Side-chain swaps in a minibinder against a bacterial DUF2087 protein

The target is a bacterial DUF2087 domain-containing protein, or possibly one domain of it.

Target sequence: MTAENQLVEESDTRFIKGYFREGPNGPLAFFPTKEKKRLAILRRLINRFDPQRTYTEKEVNEILAETFPDYAILRRNLVEYGFLDRYADGSCYWVKC

Starting minibinder: HPELRRLFRELRRLKREAEKLEAIYFALDALEKAGKLSEEGKRRKAAVTRELRRLRRRIDKIEYAIRRIARELRRRYGGEGAQAIIAAAAQ

Co-folded model of the target and the binder:
Amino acid sequence: MTAENQLVEESDTRFIKGYFREGPNGPLAFFPTKEKKRLAILRRLINRFDPQRTYTEKEVNEILAETFPDYAILRRNLVEYGFLDRYADGSCYWVKC
Amino acid sequence: HPELRRLFRELRRLKREAEKLEAIYFALDALEKAGKLSEEGKRRKAAVTRELRRLRRRIDKIEYAIRRIARELRRRYGGEGAQAIIAAAAQ
């Protein structure tokens, strides 16, 4: 378990270093075409959200815009891959557990 | 479905173009990590990054259009019928 977790974390770190050149909490250079790379980025991005609260779409956009100017792409992928959930009308977002 | 076939063809083309630019980005990034990237190289890396962002937006628009058509096909023909049409168009 511990050794397996270290290998996963090292793999994700290797993939995302080139995408987050200013560090893991900094801006994203571009959003890649390959799913494995997108998932690694999204797993890092979800940590910017507090699992204990809900967000409006504007608040989600503001958090993601600090990372990437085309924040709507990130928001859609976070929902599609099950990291964030929302009501159908987009009125409220939350971290999906 | 000729529109869906056109969208898949364009999507493949853009993804291949993006993959080429991603390879260039990482080659330039490796030079930068090694302290071997000139000022011209840094400008080229920035230009490649801007083009990758532009391509991502175009790809996203096409993927959205495909998802819209897929939803309508499911509504009209059911899940199995829609999947058959989509799979045929994706070739």
């Amino acid at each position: 378990m511990t050794a397996e977790n270290q290998l996963v974390e090292e793999s994700d770190t290797r993939f995302i270093k080139g995408y987050f050149r200013e560090g893991p909490n900094g801006p994203l250079a571009f959003f890649p075409t390959k799913e494995k790379k997108r998932l690694a980025i999204l797993r890092r991005l979800i940590n910017r959200f507090d699992p204990q609260r809900t967000y409006t779409e504007k608040e989600v956009n503001e958090i993601l815009a600090e990372t990437f100017p085309d924040y709507a792409i990130l928001r859609r992928n976070l929902v599609e891959y099950g990291f964030l959930d929302r009501y159908a009308d987009g009125s409220c977002y939350w971290v999906k557990c | 479905h000729p529109e869906l076939r056109r969208l898949f063809r364009e999507l493949r083309r853009l993804k291949r173009e993006a993959e080429k630019l991603e390879a260039i980005y990482f080659a330039l990034d490796a030079l930068e990590k090694a302290g071997k990237l000139s000022e011209e190289g840094k400008r080229r890396k920035a230009a490649v990054t801007r083009e990758l962002r532009r391509l991502r937006r175009r790809i996203d628009k096409i993927e959205y259009a495909i998802r819209r058509i897929a939803r309508e096909l499911r509504r009209r023909y059911g899940g199995e019928g829609a999947q058959a049409i989509i799979a045929a168009a994706a070739q």

Every structure and effect here is a computed prediction, unconfirmed by experiment.

Round 1. Isoleucine in place of Asp60, on the binder's helix 2, is predicted to weaken binding greatly. Asp60 rests against the target's Ile73 and forms a salt bridge with its Arg76. Isoleucine could suit the first neighbor but cannot pair with the second, and the model no longer places the binder with confidence. The lost charge pair is a likely cause, and the starting design stays.

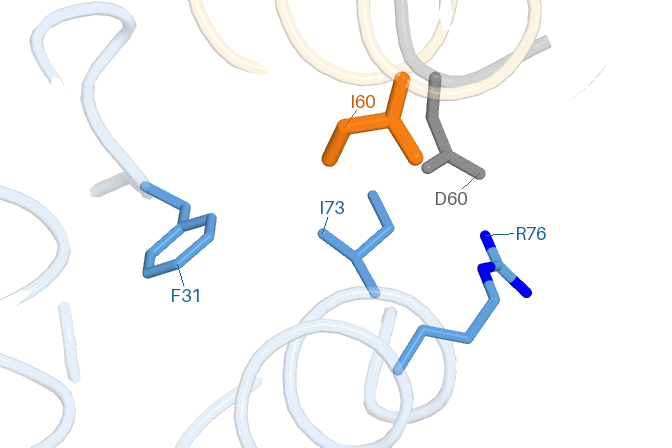
Isoleucine in place of Asp60, laid onto the earlier design's pose near the target's Phe31, Ile73 and Arg76, with the old side chain gray, the new one orange and target residues blue. In every panel, a dashed line is a polar contact in that particular model; the text counts only contacts that most of the models share.

Round 2. With isoleucine in place of Arg56, on helix 2, modelled binding moves upward. The arginine packs against the target's Phe31 and hydrogen bonds to the backbone of Pro32, but it also brings a positive charge close to the target's Arg38. Isoleucine gives up the hydrogen bond, removes the repulsion and touches both Phe30 and Phe31, which probably suits this aromatic loop better. The binder's Glu22 trades its contacts with the target's Pro32 and Thr33 for a hydrogen bond to Tyr19 and a salt bridge with Lys37, while the binder's Lys15 comes to rest on Thr33. This becomes the best design so far.

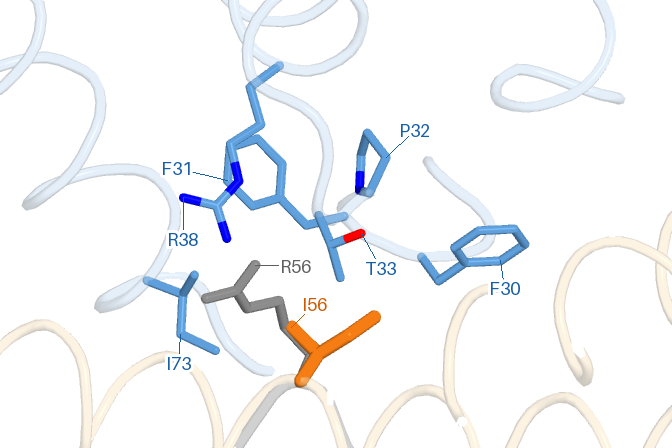
Isoleucine in place of Arg56, with the target's Phe30, Phe31, Pro32, Thr33, Arg38 and Ile73.

Round 3. Per the model, arginine in place of Tyr25, on the binder's helix 1, probably lowers affinity a great deal. The tyrosine lies against the target's Ala29 and Phe30, and the arginine variant has no reliable docked position. A flexible, charged side chain seems a poor substitute for a ring on this nonpolar patch. Tyr25 stays.

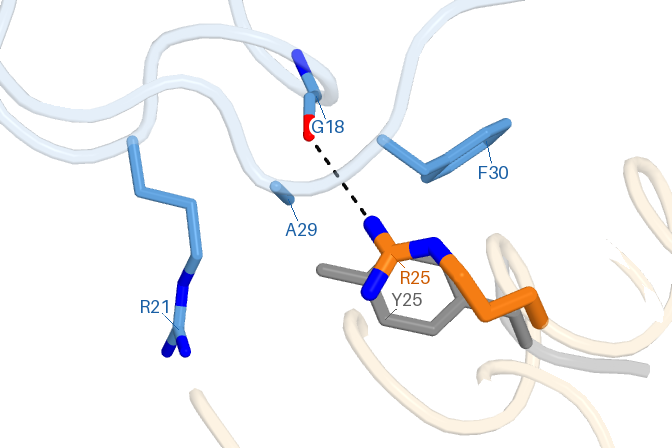
Arginine in place of Tyr25, with the target's Gly18, Arg21, Ala29 and Phe30.

Round 4. Phenylalanine in place of Lys45, together with methionine in place of Ile56, strengthens predicted binding. Both are on helix 2. Lys45 sits close to the like charge of the target's Arg21, whereas phenylalanine packs against that arginine, as aromatic rings often do. Met56 keeps the contact with the target's Phe31 but not with Phe30, and the binder's Phe26 also loses Phe30. Relief of repulsion is a plausible explanation, though neither swap is tested alone. Both are carried forward in the best design so far.

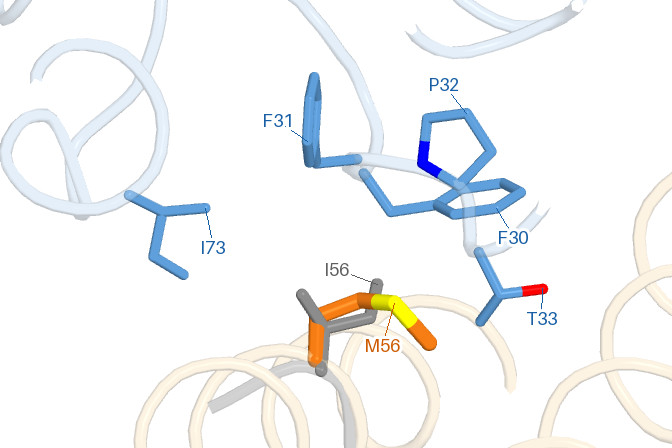
Methionine in place of Ile56, with the target's Phe30, Phe31, Pro32, Thr33 and Ile73.

Round 5. With glutamine in place of Lys33, on helix 1, computed binding moves neither up nor down to any real degree. The lysine only grazes the target's Lys17 and Gly18, and the glutamine makes no lasting contact. This peripheral position appears to contribute little with either side chain, and the swap is not kept.

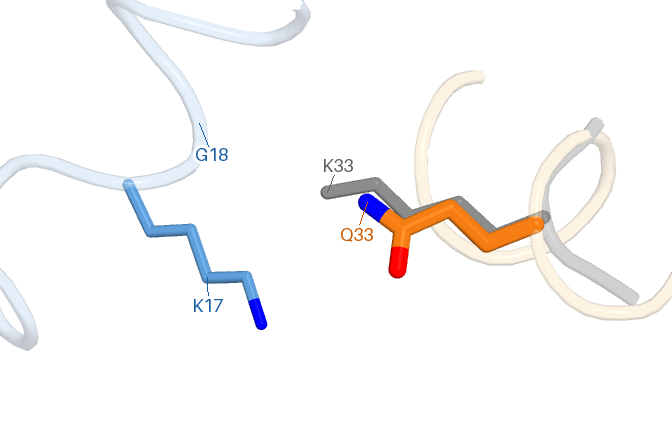
Glutamine in place of Lys33, with the target's Lys17 and Gly18.

Round 6. Tyrosine in place of Glu63, on helix 2, probably lowers affinity sharply, according to the model. In the best design so far, Glu63 forms a salt bridge with the target's Arg38. Tyrosine finds no stable partner, and the binder's Arg57 loses its salt bridge with the target's Asp70 as well. The loss of both charge pairs could account for the size of the drop. Glu63 stays.

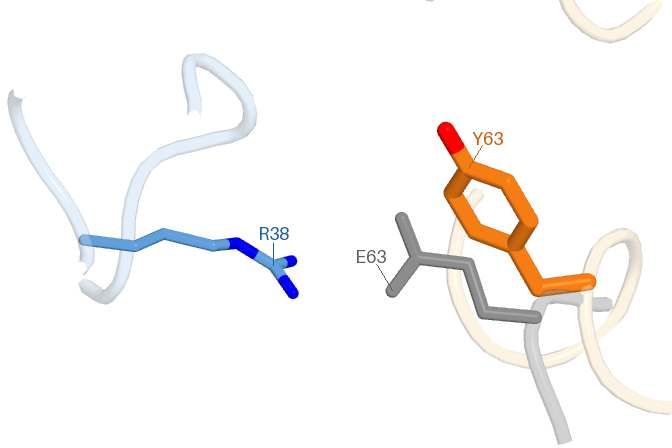
Tyrosine in place of Glu63, with the target's Arg38.

Round 7. Arginine in place of Glu63 is predicted to weaken binding severely. The attraction to the target's Arg38 becomes a meeting of like charges. The binder's Met56 gains contact with the target's Phe30, while its Glu22 loses the hydrogen bond to the target's Tyr19. Since both a neutral ring and a positive side chain fare badly here, the negative charge is probably what matters. The swap is dropped.

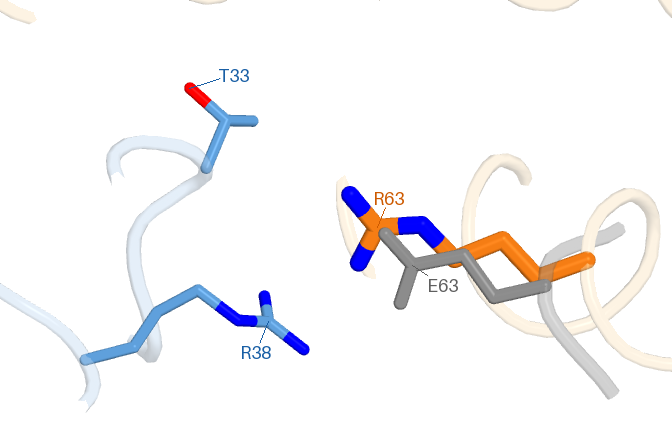
Arginine in place of Glu63, with the target's Thr33 and Arg38.

Round 8. With glutamine in place of Lys33 and methionine in place of Asp60, predicted binding moves far downward. Gln33 again has no steady partner. Met60 still touches the target's Ile73 but cannot form the salt bridge with Arg76. The glutamine alone makes little difference in round 5, so the loss most likely comes from position 60, where nonpolar contact does not seem to replace the charge pair. Neither swap is kept.

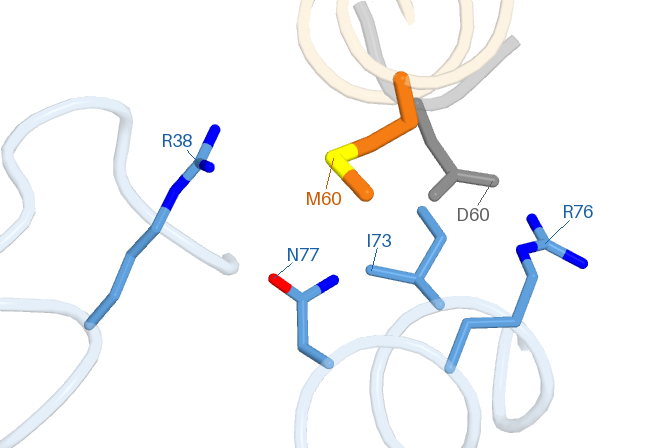
Methionine in place of Asp60, with the target's Arg38, Ile73, Arg76 and Asn77.

Round 9. Per the model, valine in place of Asp60 with glutamine in place of Glu63 probably lowers affinity by a wide margin. Val60 retains contact with the target's Ile73, and Gln63, though shaped much like glutamate, holds on to nothing. The salt bridges to the target's Arg76 and Arg38 are both gone. Elsewhere, the binder's Glu19 picks up contact with the target's Lys34, and its Arg67 leaves the target's Glu80. The effects cannot be separated, but the result fits a need for acidic side chains along this part of helix 2. Both acids stay.

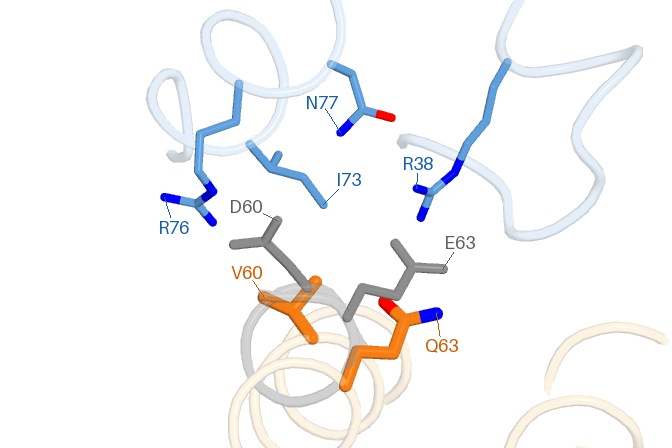
Valine in place of Asp60 and glutamine in place of Glu63, with the target's Arg38, Ile73, Arg76 and Asn77.

Round 10. Tyrosine in place of Glu19 with methionine in place of Glu22, both on helix 1, greatly weakens modelled binding. Glu19 only brushes the target's Thr33 and Lys34. Glu22 does much more, hydrogen bonding to the target's Tyr19, packing against Phe30 and forming a salt bridge with Lys37. The variant cannot be docked with confidence. Losing Glu22 is the likelier cause, given its many partners, but the pairing leaves that unproven. Both swaps are discarded.

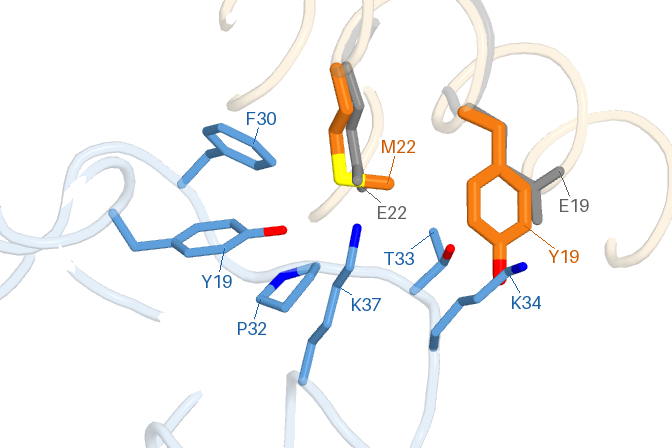
Tyrosine in place of Glu19 and methionine in place of Glu22, laid onto the earlier design's pose near the target's Tyr19, Phe30, Thr33, Lys34 and Lys37.

Round 11. With glutamine in place of Arg58, on helix 2, predicted binding stays about level. Neither side chain makes a consistent contact with the target, so removing this charge apparently changes little at the interface. The best design so far keeps Arg58.

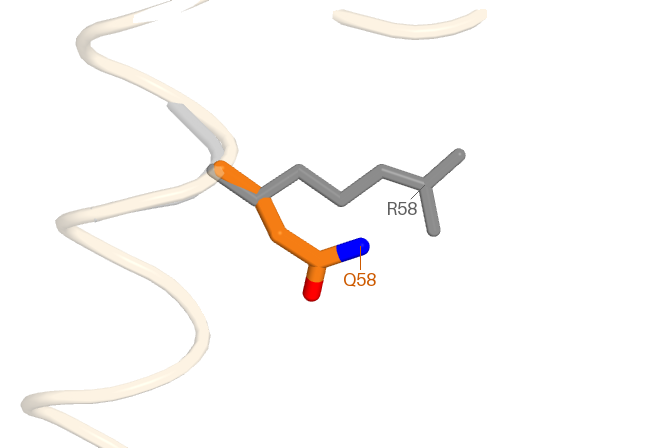
Glutamine in place of Arg58, with no target residue close enough to be drawn.

Round 12. The model suggests that phenylalanine in place of Arg57, on helix 2, lowers affinity. Arg57 lies against the target's Asp70 and forms a salt bridge with it, while phenylalanine only skims Asp70 and Ile73. The ring seems to offer too little packing to repay the lost charge pair. This spot on the target is acidic, which would explain why a positive side chain suits it. Arg57 stays.

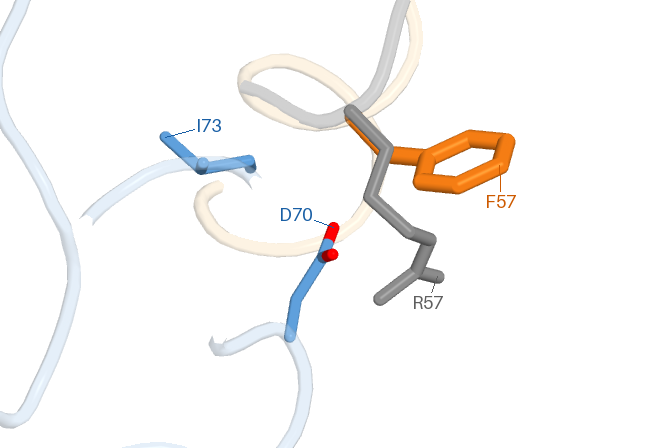
Phenylalanine in place of Arg57, with the target's Asp70 and Ile73.

Round 13. Leucine in place of Met56 is predicted to weaken binding. Methionine packs against the target's Phe31, whereas leucine packs against Phe30 instead. Both are nonpolar and similar in size, so shape is the likely difference: the flexible, unbranched methionine may reach Phe31 more easily. Met56 stays.

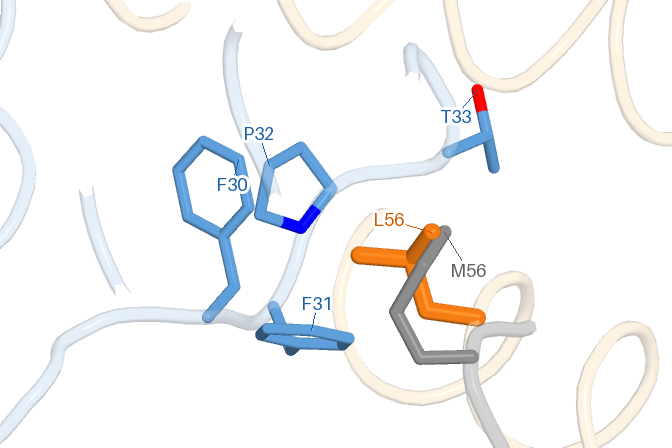
Leucine in place of Met56, with the target's Phe30, Phe31, Pro32 and Thr33.

Round 14. With methionine in place of Glu32, on helix 1, and valine in place of Ile59, on helix 2, computed binding shows no clear move either way. Glu32 forms a salt bridge with the target's Arg21, which methionine only grazes. Ile59 lightly touches the target's Thr33 and Arg38, while valine settles against Thr33. A loss and a gain may cancel, or both swaps may matter little. Neither is carried forward.

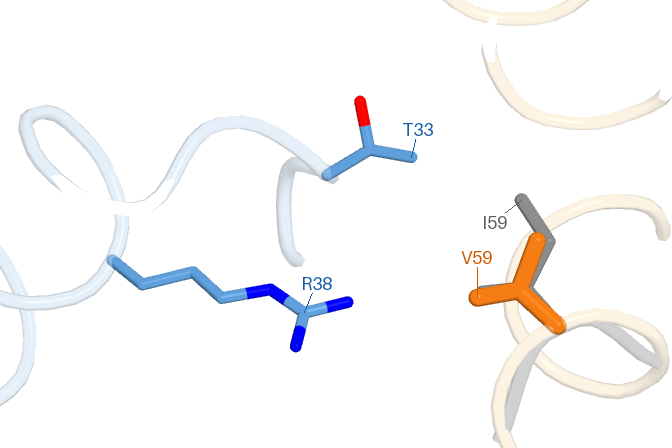
Valine in place of Ile59, with the target's Thr33 and Arg38.

Round 15. Per the model, phenylalanine in place of Ala18, on helix 1, probably boosts affinity. The small alanine scarcely reaches the target's Thr33, but the ring packs against Phe30, Pro32 and Thr33. The binder's Met56 also gains contact with the target's Phe30, Phe68 and Asp70, although its Tyr25 loses the target's Ala29. The ring likely fills unused space beside the loop and extends the nonpolar contact. This variant becomes the best design so far.

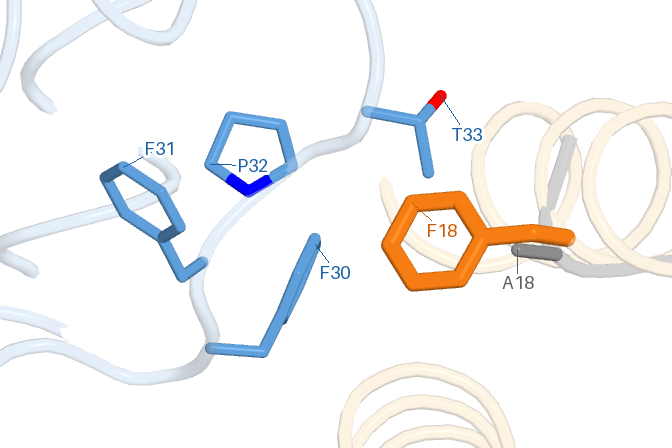
Phenylalanine in place of Ala18, with the target's Phe30, Phe31, Pro32 and Thr33.

Round 16. Serine in place of Phe18, combined with valine in place of Asp60, weakens predicted binding. Serine gives up the ring's packing and only brushes the target's Thr33, and valine keeps Ile73 but loses the salt bridge with Arg76. The binder's Met56 slips off the target's Phe30, while its Tyr25 regains Ala29. Earlier rounds suggest that either swap could be costly, and their shares cannot be told apart. Neither is kept.

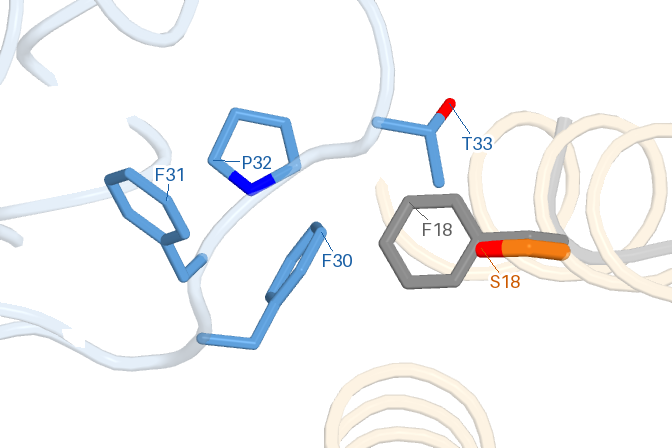
Serine in place of Phe18, with the target's Phe30, Phe31, Pro32 and Thr33.

Round 17. With serine in place of Ile59, modelled binding moves downward. In the best design so far, Ile59 packs against the target's Thr33. Serine makes no lasting contact, and the binder's Met56 loses the target's Phe30. Valine keeps contact with Thr33 in round 14, so this position probably needs some nonpolar bulk, which serine lacks. Ile59 stays.

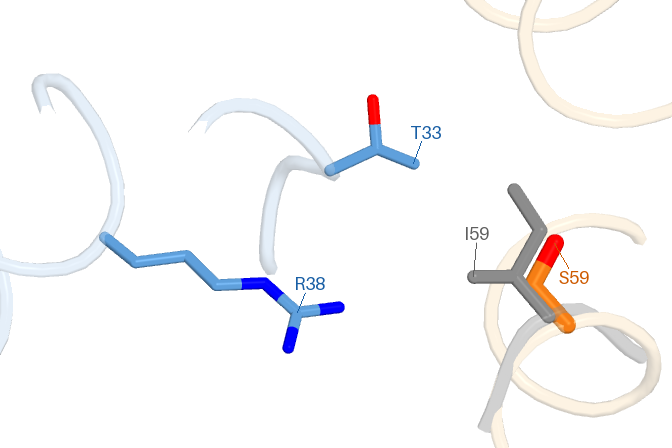
Serine in place of Ile59, with the target's Thr33 and Arg38.

Round 18. Glutamine in place of Met56 probably lowers affinity, the model indicates. Methionine touches the target's Phe30, Phe31, Phe68, Asp70 and Ile73. Glutamine keeps Phe31, Phe68 and Ile73 and adds a hydrogen bond to the backbone of Phe31, but it loses Phe30 and Asp70. One hydrogen bond apparently does not repay the lost packing and the cost of placing a polar amide among mostly nonpolar neighbors. Met56 stays.

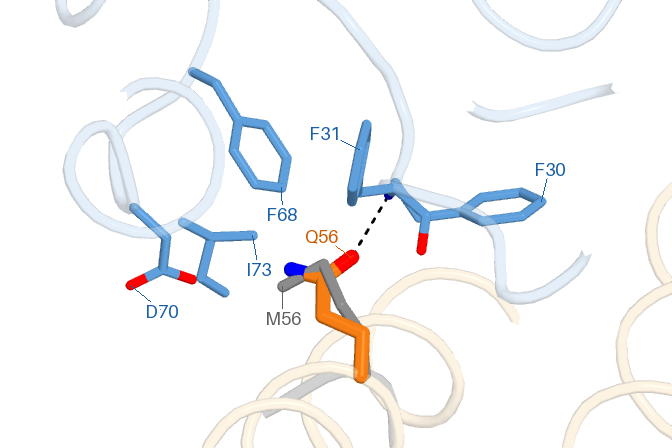
Glutamine in place of Met56, with the target's Phe30, Phe31, Phe68, Asp70 and Ile73.

The best design overall comes from round 15. It carries phenylalanine in place of Ala18, phenylalanine in place of Lys45 and methionine in place of Arg56. Its interface is modelled with confidence, and it is predicted to bind far better than the starting design.

Final minibinder: HPELRRLFRELRRLKREFEKLEAIYFALDALEKAGKLSEEGKRRFAAVTRELRRLMRRIDKIEYAIRRIARELRRRYGGEGAQAIIAAAAQ

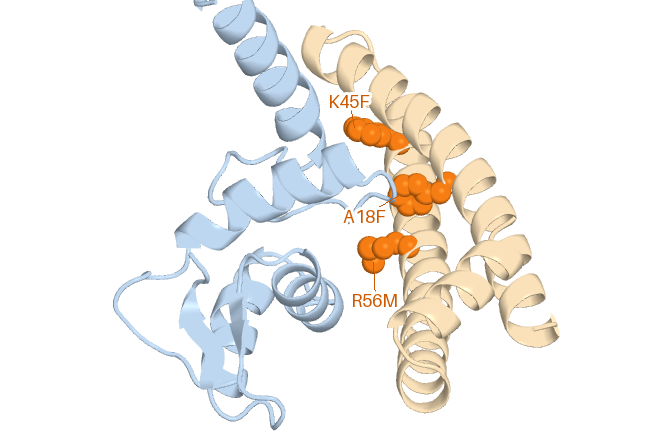
The whole final complex, with the target pale blue, the binder pale orange and the side chains that differ from the start as orange spheres.

The predictions favor a binder that covers the target's loop from Phe30 to Thr33 with nonpolar side chains. That means aromatic rings at binder positions 18 and 25, a nonpolar side chain such as isoleucine at 59, and methionine at 56, where it also reaches the target's Phe68 and Ile73. Phenylalanine at 45, against the target's Arg21, belongs to the favored design, although its own contribution is not isolated.

Around that center, the predictions favor complementary charges: the binder's Asp60 facing the target's Arg76, Glu63 facing Arg38, Arg57 facing Asp70 and, less certainly, Glu22 facing Lys37. Binder positions 33 and 58 tolerate glutamine and seem to matter little. The changes to avoid are trading those charge pairs for nonpolar contact, putting a positive charge beside the target's Arg38, and placing polar side chains where the binder packs against the loop.